# Shaping a minibinder against a YybH family protein

A tryptophan near the C terminus stands out at this site, its broad ring lying among leucines, a phenylalanine and glycine-rich loops. It belongs to our target, a YybH family protein from Actinomycetes, which is paired here with a 67-residue minibinder. The complexes are computer models, so every structure and binding outcome is predicted rather than measured.

Target sequence: MEPMERVQYFFDAVNRKDADAALSCYEATAVLDLGPDGGTATGTDEVRDALAAFLTMEMELAGERELRSADGQLALTSLEWKASGADGEGNPITLTGKSTEVLRRQADGDWLMVLDSPWWIG

Starting binder: SLKKSLEVIARLGRSMLVQLAKQQNIKLSEEELDRLVDIIKKAKSIEDVTKRWGMAITELNKIKKKQ

The two are predicted to dock like this:
Amino acid sequence: MEPMERVQYFFDAVNRKDADAALSCYEATAVLDLGPDGGTATGTDEVRDALAAFLTMEMELAGERELRSADGQLALTSLEWKASGADGEGNPITLTGKSTEVLRRQADGDWLMVLDSPWWIG
Amino acid sequence: SLKKSLEVIARLGRSMLVQLAKQQNIKLSEEELDRLVDIIKKAKSIEDVTKRWGMAITELNKIKKKQ
Repeated sequence: MEPMERVQYFFDAVNRKDADAALSCYEATAVLDLGPDGGTATGTDEVRDALAAFLTMEMELAGERELRSADGQLALTSLEWKASGADGEGNPITLTGKSTEVLRRQADGDWLMVLDSPWWIG
Repeated sequence: SLKKSLEVIARLGRSMLVQLAKQQNIKLSEEELDRLVDIIKKAKSIEDVTKRWGMAITELNKIKKKQ
């Protein structure tokens, strides 16, 4: 699975509420950015906990871009995401953002996320 | 532990609330933001987080209406 395909698979897993499939897109030691002043989630257990918030919403993606290192071992992906959900009274809400991911090529040629920031870094 | 898991979830939830408020032109004080995050932290289980997230957003909308 190519780097952007892996990222699209992750969001598809979120949309079908498949926590295990979503988590499988990360290396065991991956770091997830929890946003400004939120610090990071590191490793499988913390990343799983953080993903619980995303699994409450429906995700749409646009503007996908991919850049690869010269040695072919790392990929940088970016995209715009739109999360749709509802408040406690059932009123629709939307949240938008820009994400950046770093993926690492695995021994079998697959790609897993090692860094994930759902927020615009900067 | 549940408390440890909720701390991670609440840190992400805080960022989601800040982003949502910014996108909806809602001015939040730090005190108001802390109250919204506390709603999430009081979840009784990981499963309860979805309900708590919805409750926090409802309170955010009430803050908007009060100007």

The binder's helix 1 runs from target Asp49, past that tryptophan, Trp119, to Thr96. Helix 3 lies against the target's Asp87–Glu89 turn. Each step mutates the incumbent, the best design so far, and is compared with it.

## Step 1: p.Leu12Met

The binding outlook for p.Leu12Met is likely positive. In mid-helix 1, leucine rests against target Leu34, Ala50, Ala53, Phe54 and Trp119. Methionine trades Ala53 for Leu32, suggesting that its longer, unbranched chain reaches further into this hydrophobic pocket. Binder Met16 also picks up target Phe54. This variant becomes the incumbent.

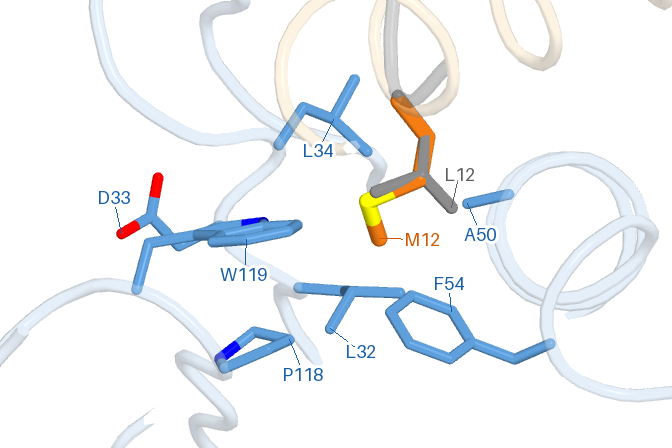
p.Leu12Met, with the old side chain gray, the new one orange, and target residues including Leu32, Leu34, Phe54 and Trp119 blue. Only one of the repeated predictions is pictured each time, with dashes for its possible hydrogen bonds; the discussion ignores those that don't recur across predictions.

## Step 2: p.Arg11Lys

The predicted affinity of p.Arg11Lys, set against the incumbent, comes out even. Lysine keeps the positive charge and the packing from helix 1 onto target Leu34 and Gly38, but loses arginine's hydrogen bond to the Gly38 backbone. That bond seems dispensable. The incumbent stays.

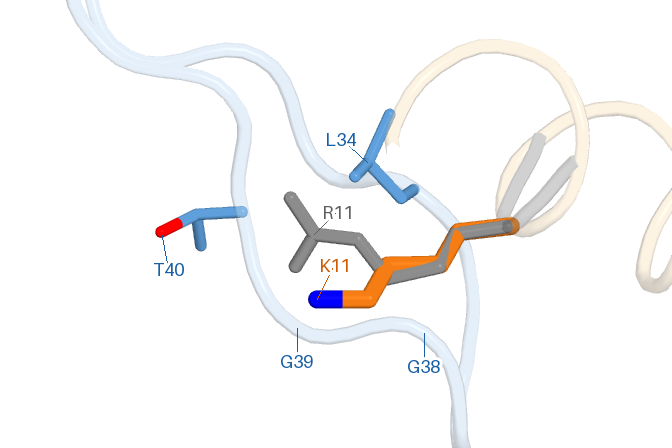
p.Arg11Lys beside target Leu34, Gly38 and Thr40.

## Step 3: p.Met12Tyr/p.Gly54Phe

Should the binder carry p.Met12Tyr/p.Gly54Phe, its affinity is expected to fall. Tyrosine gains target Pro118 but gives up Leu32 and Trp119. On helix 3, phenylalanine touches target Ala86, while glycine's backbone hydrogen bond to target Gly88 disappears. Either ring could be responsible, and neither is kept.

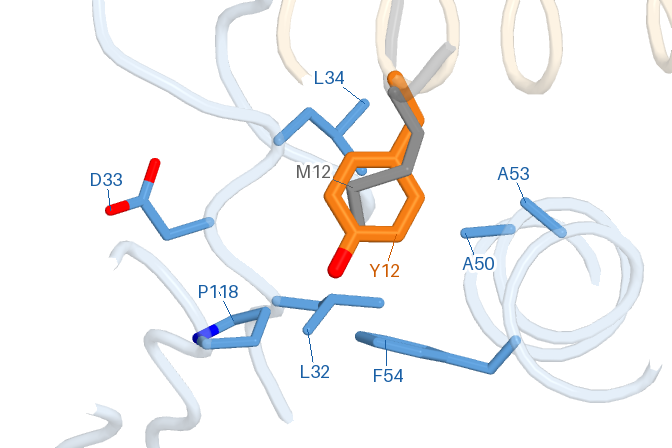
p.Met12Tyr among target Leu32, Leu34, Phe54 and Pro118.

## Step 4: p.Val8Glu/p.Gln23His

For p.Val8Glu/p.Gln23His, the binding outlook is likely strongly negative. The model no longer places the binder reliably, so only the old contacts can guide us. Val8 sits against target Glu46, Asp49 and Ala50, where another carboxylate would plausibly be repelled. Further along helix 1, Gln23 hydrogen-bonds to both backbone and side chain of target Thr96, which histidine may not manage. The pair is dropped.

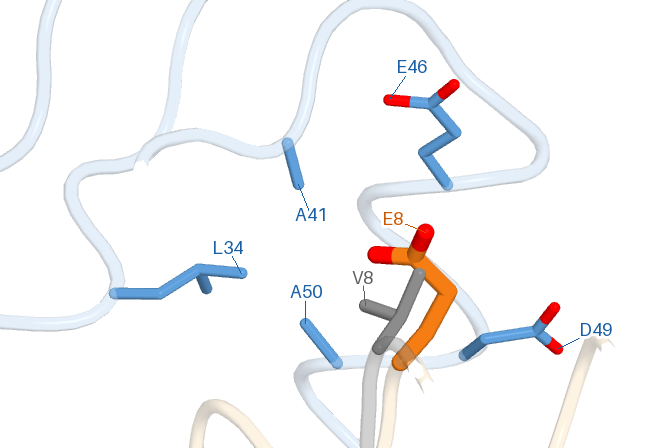
p.Val8Glu near target Glu46, Asp49 and Ala50.

## Step 5: p.Ile9Leu/p.Leu20Tyr

Against the incumbent, p.Ile9Leu/p.Leu20Tyr comes out behind in predicted affinity. Both positions are on helix 1. Residue 9 keeps target Ala52 but exchanges Asp49 for Ala53, and Tyr20 adds target Ile93 to leucine's contact with Leu95. Meanwhile binder Asn61 loses its hydrogen bond to target Asp87, so the added bulk may disturb helix 3. The incumbent is unchanged.

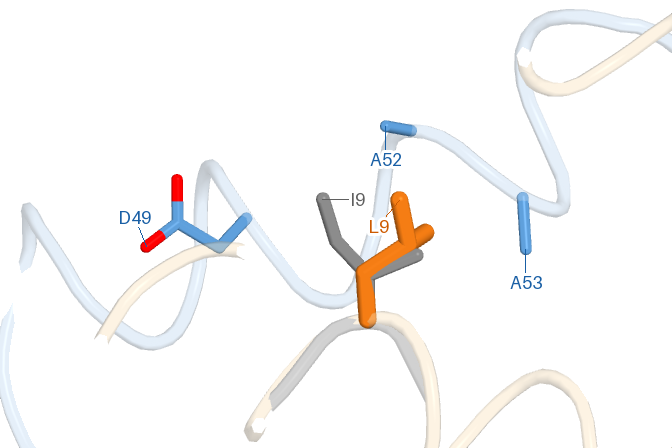
p.Ile9Leu beside target Asp49, Ala52 and Ala53.

## Step 6: p.Thr50Ala/p.Gly54Ala

With p.Thr50Ala/p.Gly54Ala, affinity is predicted to rise. Binder residue 50 still touches target Thr56. Ala54 preserves the backbone hydrogen bond to target Gly88 and adds packing against Asp87. Alanine favors helix more than threonine or glycine does, so helix 3 may also be steadier, though the two contributions cannot be separated. Both mutations carry forward.

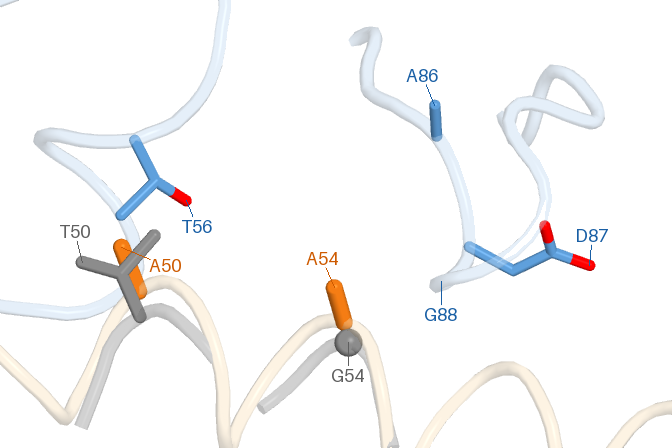
p.Thr50Ala and p.Gly54Ala facing target Thr56, Asp87 and Gly88.

## Step 7: p.Arg11Glu/p.Met16Ala

The binding outlook for p.Arg11Glu/p.Met16Ala is likely negative. Glu11 holds target Leu34 but loses Gly38, and the salt bridge from binder Arg14 to target Asp37 goes too. In mid-helix 1, Met16 spans target Ala53, Phe54, Leu95 and Trp119, whereas alanine reaches only Trp119. An acid beside an acidic loop and an underfilled hydrophobic patch are both plausible costs. Neither mutation is retained.

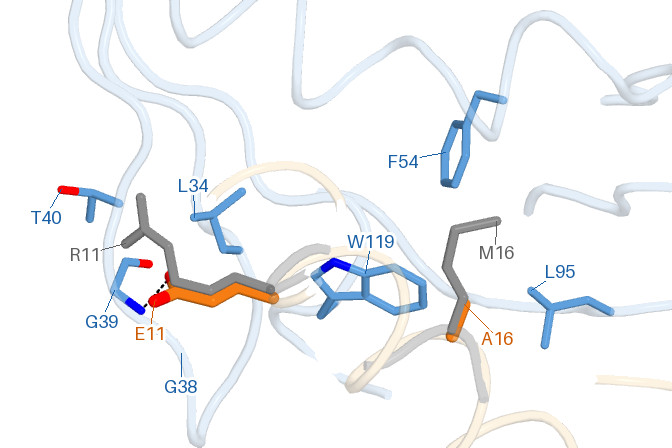
p.Arg11Glu and p.Met16Ala with target Leu34, Gly38, Phe54, Leu95 and Trp119.

## Step 8: p.Ser5Ala

The modeled affinity of p.Ser5Ala comes out behind the incumbent's. Near the start of helix 1, serine hydrogen-bonds to target Asp49, which alanine can only touch. The hydroxyl probably helps position this end of the helix, since the Arg14 salt bridge to target Asp37 also disappears. Serine stays.

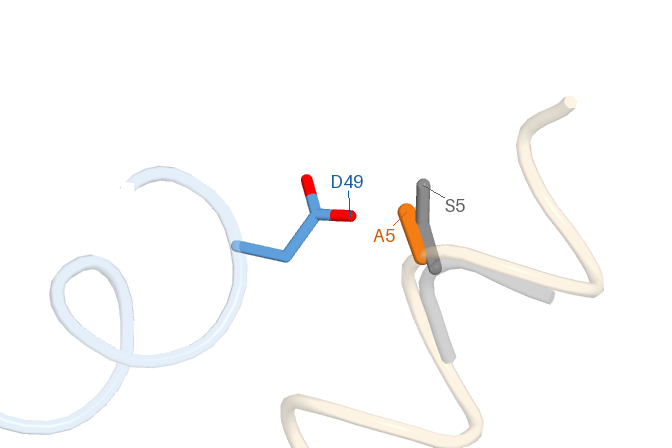
p.Ser5Ala opposite target Asp49.

## Step 9: p.Ile9Trp/p.Met16Phe

Should the binder carry p.Ile9Trp/p.Met16Phe, its affinity is expected to fall sharply. Trp9 trades target Asp49 for Ala53. Phe16 keeps methionine's partners and adds target Met57 and Trp81. Helix 3, however, loses its contacts with target Ala53, Thr56 and Met57. One or both rings may be wedging it away, and the variant is discarded.

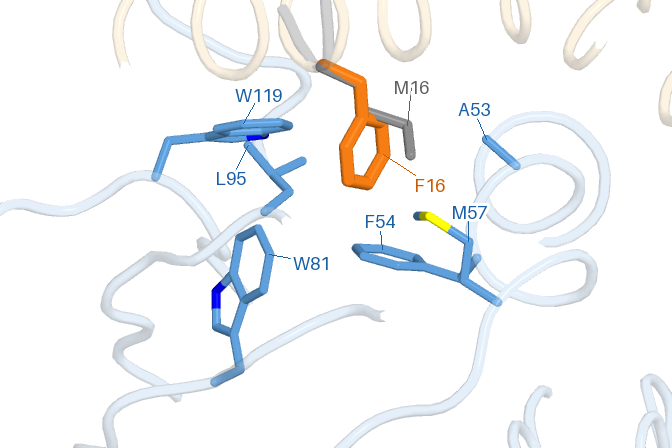
p.Met16Phe among target Phe54, Met57, Trp81, Leu95 and Trp119.

## Step 10: p.Thr58Met

For p.Thr58Met, the binding outlook is likely neutral. On helix 3, threonine hydrogen-bonds to the target's Gly88 backbone and touches Glu89. Methionine loses the bond but lies against both residues, perhaps an even exchange. The incumbent keeps threonine.

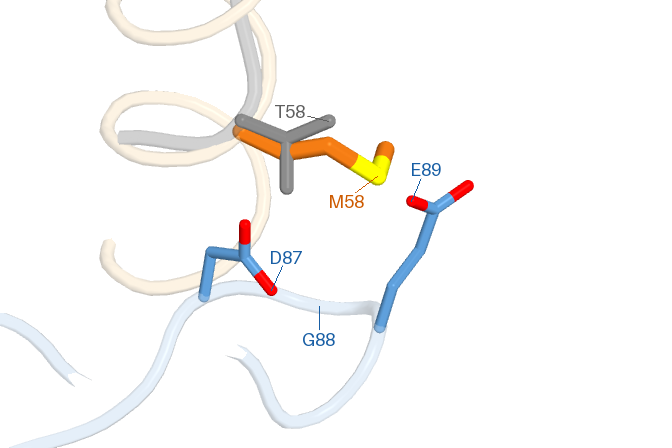
p.Thr58Met at the turn formed by target Asp87, Gly88 and Glu89.

## Step 11: p.Leu20Phe/p.Ala54Gly

Set against the incumbent, p.Leu20Phe/p.Ala54Gly comes out behind in predicted affinity. Phe20 settles onto target Ile93 and Leu95, which leucine only grazes. Gly54 keeps the bond to target Gly88 but loses the packing on Asp87, and binder Asn61 lets go of Asp87 too. That bond also vanished with Tyr20, so the ring is as much a suspect as the missing methyl. Neither change is kept.

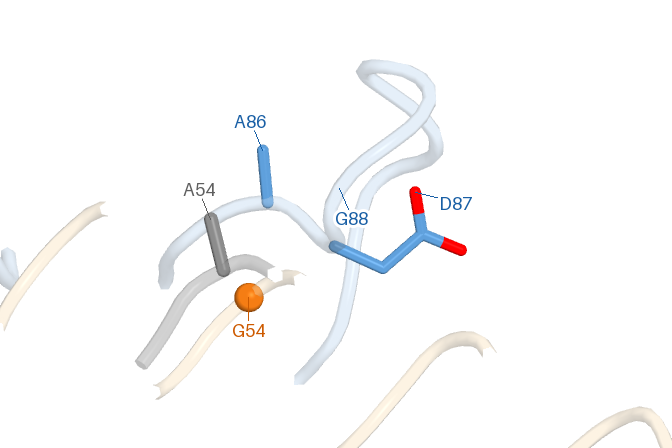
p.Ala54Gly beside target Ala86, Asp87 and Gly88.

## Step 12: p.Arg11Lys/p.Gln24Asp

With p.Arg11Lys/p.Gln24Asp, affinity is predicted to hold steady. Lys11 again keeps its packing without the hydrogen bond to target Gly38. Late in helix 1, Gln24 merely brushes target Thr94, and aspartate finds no lasting partner, so there seems little to lose. The incumbent stands.

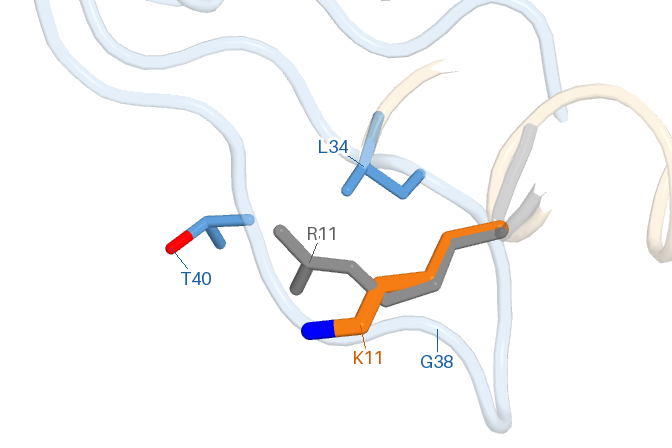
p.Arg11Lys alongside target Leu34, Gly38 and Thr40.

## Step 13: p.Val8Ala/p.Gln19Asp

The binding outlook for p.Val8Ala/p.Gln19Asp is likely strongly negative. Alanine loses target Glu46 and only skims Asp49 and Ala50. Also on helix 1, Asp19 keeps target Trp119 but loses glutamine's contact with Leu95 and its hydrogen bond to the Thr96 backbone. Shortened side chains, and a new negative charge facing an acidic target, could each contribute. Both are set aside.

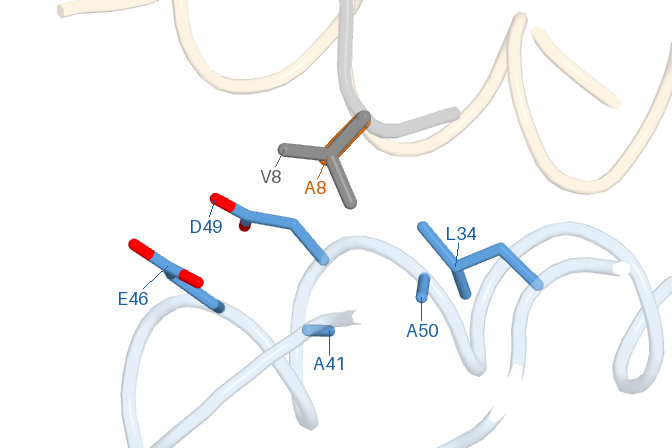
p.Val8Ala near target Leu34, Glu46, Asp49 and Ala50.

## Step 14: p.Met12Tyr

On its own, p.Met12Tyr comes out behind the incumbent in predicted affinity. Tyrosine keeps target Trp119 this time, but again exchanges Leu32 for Pro118. A rigid ring with a polar tip apparently suits the pocket less well than methionine, which stays. Step 3's decline therefore need not have come from binder Phe54.

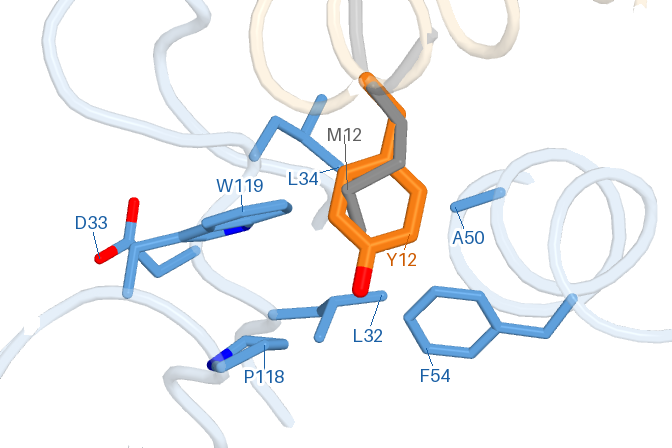
p.Met12Tyr with target Leu32, Leu34, Pro118 and Trp119.

## Step 15: p.Ser15Thr/p.Ile57Leu

Should the binder carry p.Ser15Thr/p.Ile57Leu, its affinity is expected to rise. On helix 1, Thr15 retains serine's hydrogen bond to the target's Leu34 backbone and its contact with Trp119, and adds Gly35. On helix 3, Leu57 meets target Asp87 and Ile93, as isoleucine does. Threonine's extra methyl or leucine's greater helix preference could explain the gain, which comes even though binder Gln19 releases target Leu95 and Thr96. This becomes the incumbent.

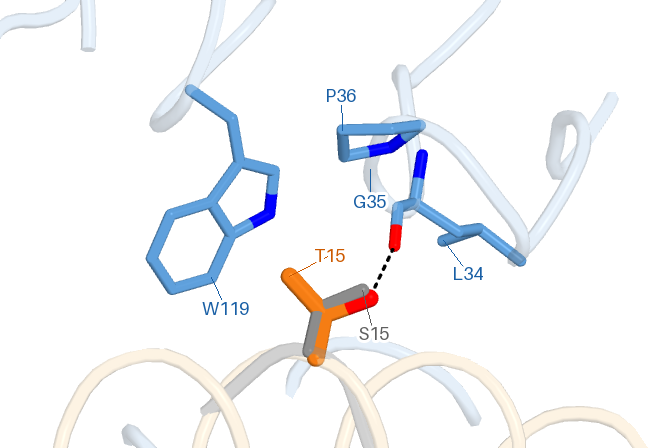
p.Ser15Thr beside target Leu34, Gly35 and Trp119.

## Step 16: p.Leu20Glu/p.Leu57Tyr

For p.Leu20Glu/p.Leu57Tyr, the binding outlook is likely negative. Leu20 now rests on target Ile93 and Leu95, which glutamate scarcely reaches. Tyr57 keeps leucine's partners, target Asp87 and Ile93. A charge on that hydrophobic strand is a plausible cost, though tyrosine's bulk cannot be excluded. Both leucines remain.

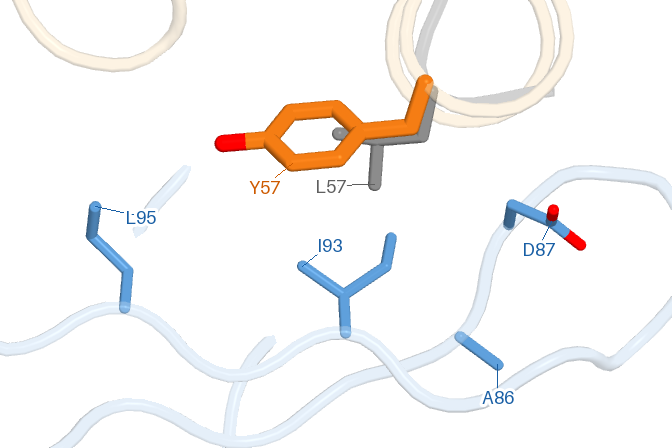
p.Leu57Tyr near target Asp87, Ile93 and Leu95.

## Step 17: p.Val8Ile

The predicted affinity of p.Val8Ile comes out even with the incumbent's. Isoleucine meets the same target residues, Glu46, Asp49 and Ala50, so its extra carbon seems to fit without adding anything. Valine stays.

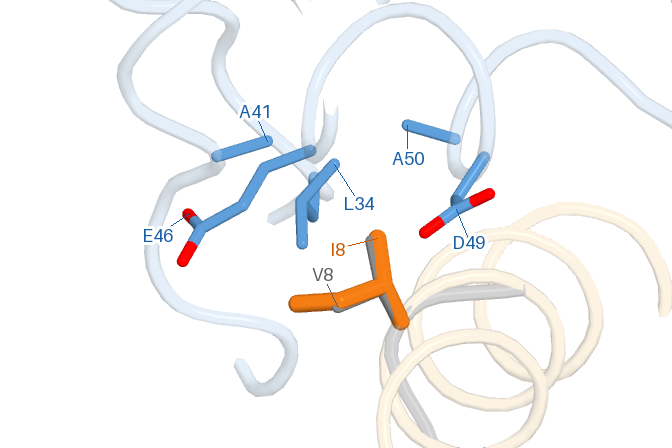
p.Val8Ile against target Glu46, Asp49 and Ala50.

## Step 18: p.Leu20Glu/p.Ala50Leu

With p.Leu20Glu/p.Ala50Leu, affinity is predicted to fall steeply. Glu20 keeps target Ile93 but loses Leu95. Binder Leu50 rests against target Thr56, which alanine hardly touches, while binder Ile9 loses target Ala52. Crowding at position 50 may compound the misplaced charge, but the contacts do not explain so large a drop. The pair is dropped.

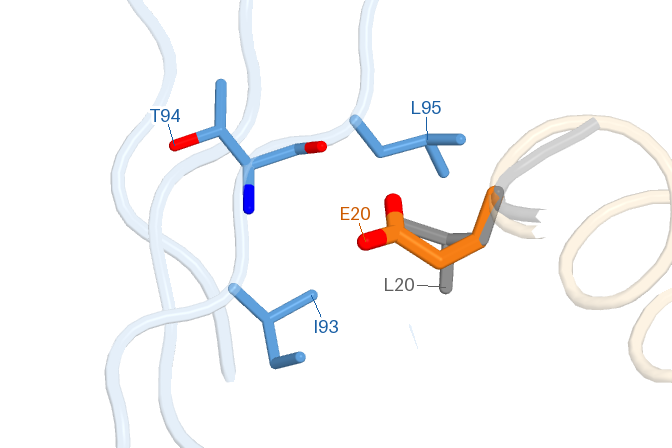
p.Leu20Glu over target Ile93, Thr94 and Leu95.

## The final design

The best design comes from step 15 and carries p.Leu12Met/p.Ser15Thr/p.Thr50Ala/p.Gly54Ala/p.Ile57Leu. It is predicted to bind far better than the starting binder, with a confidently modeled interface.

Final binder: SLKKSLEVIARMGRTMLVQLAKQQNIKLSEEELDRLVDIIKKAKSIEDVAKRWAMALTELNKIKKKQ

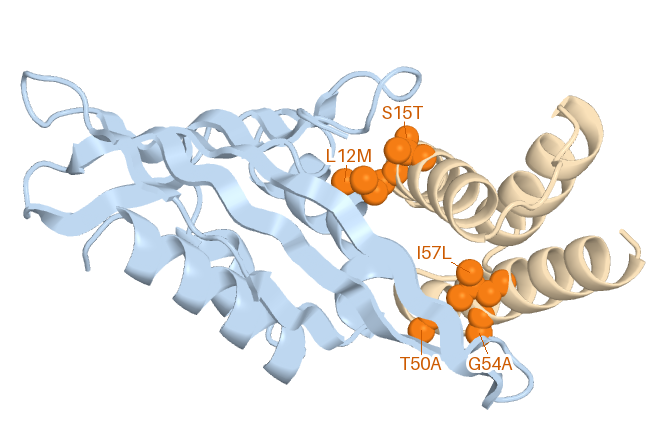
The final complex, with the target pale blue, the binder pale orange, and side chains that differ from the start as orange spheres.

## What this target wants

The predictions favor flexible hydrophobic side chains at the center of helix 1. Binder Met12 reaches target Leu32, and Met16 covers target Phe54, Leu95 and Trp119. Around them, the models favor valine or isoleucine at binder position 8, Ile9, Leu20, and arginine or lysine at 11.

Polar contacts frame this core. Binder Ser5 bonds to target Asp49, Arg14 to Asp37, Thr15 to the Leu34 backbone, and Gln23 to Thr96. On helix 3, the favored combination is alanine at 50 and 54 with leucine at 57, preserving the backbone bond to target Gly88 and the bond from binder Asn61 to target Asp87. Binder positions 24 and 58 tolerate the changes tried.

The predictions disfavor tyrosine at 12 and alanine at 5, each tested alone. Paired mutations also argue, less certainly, against acids at binder positions 8, 11, 19 and 20, alanine at 8 or 16, leucine at 50, and aromatic rings at 9, 16, 20 and 57. Those rings often touch more of the target without improving predicted affinity.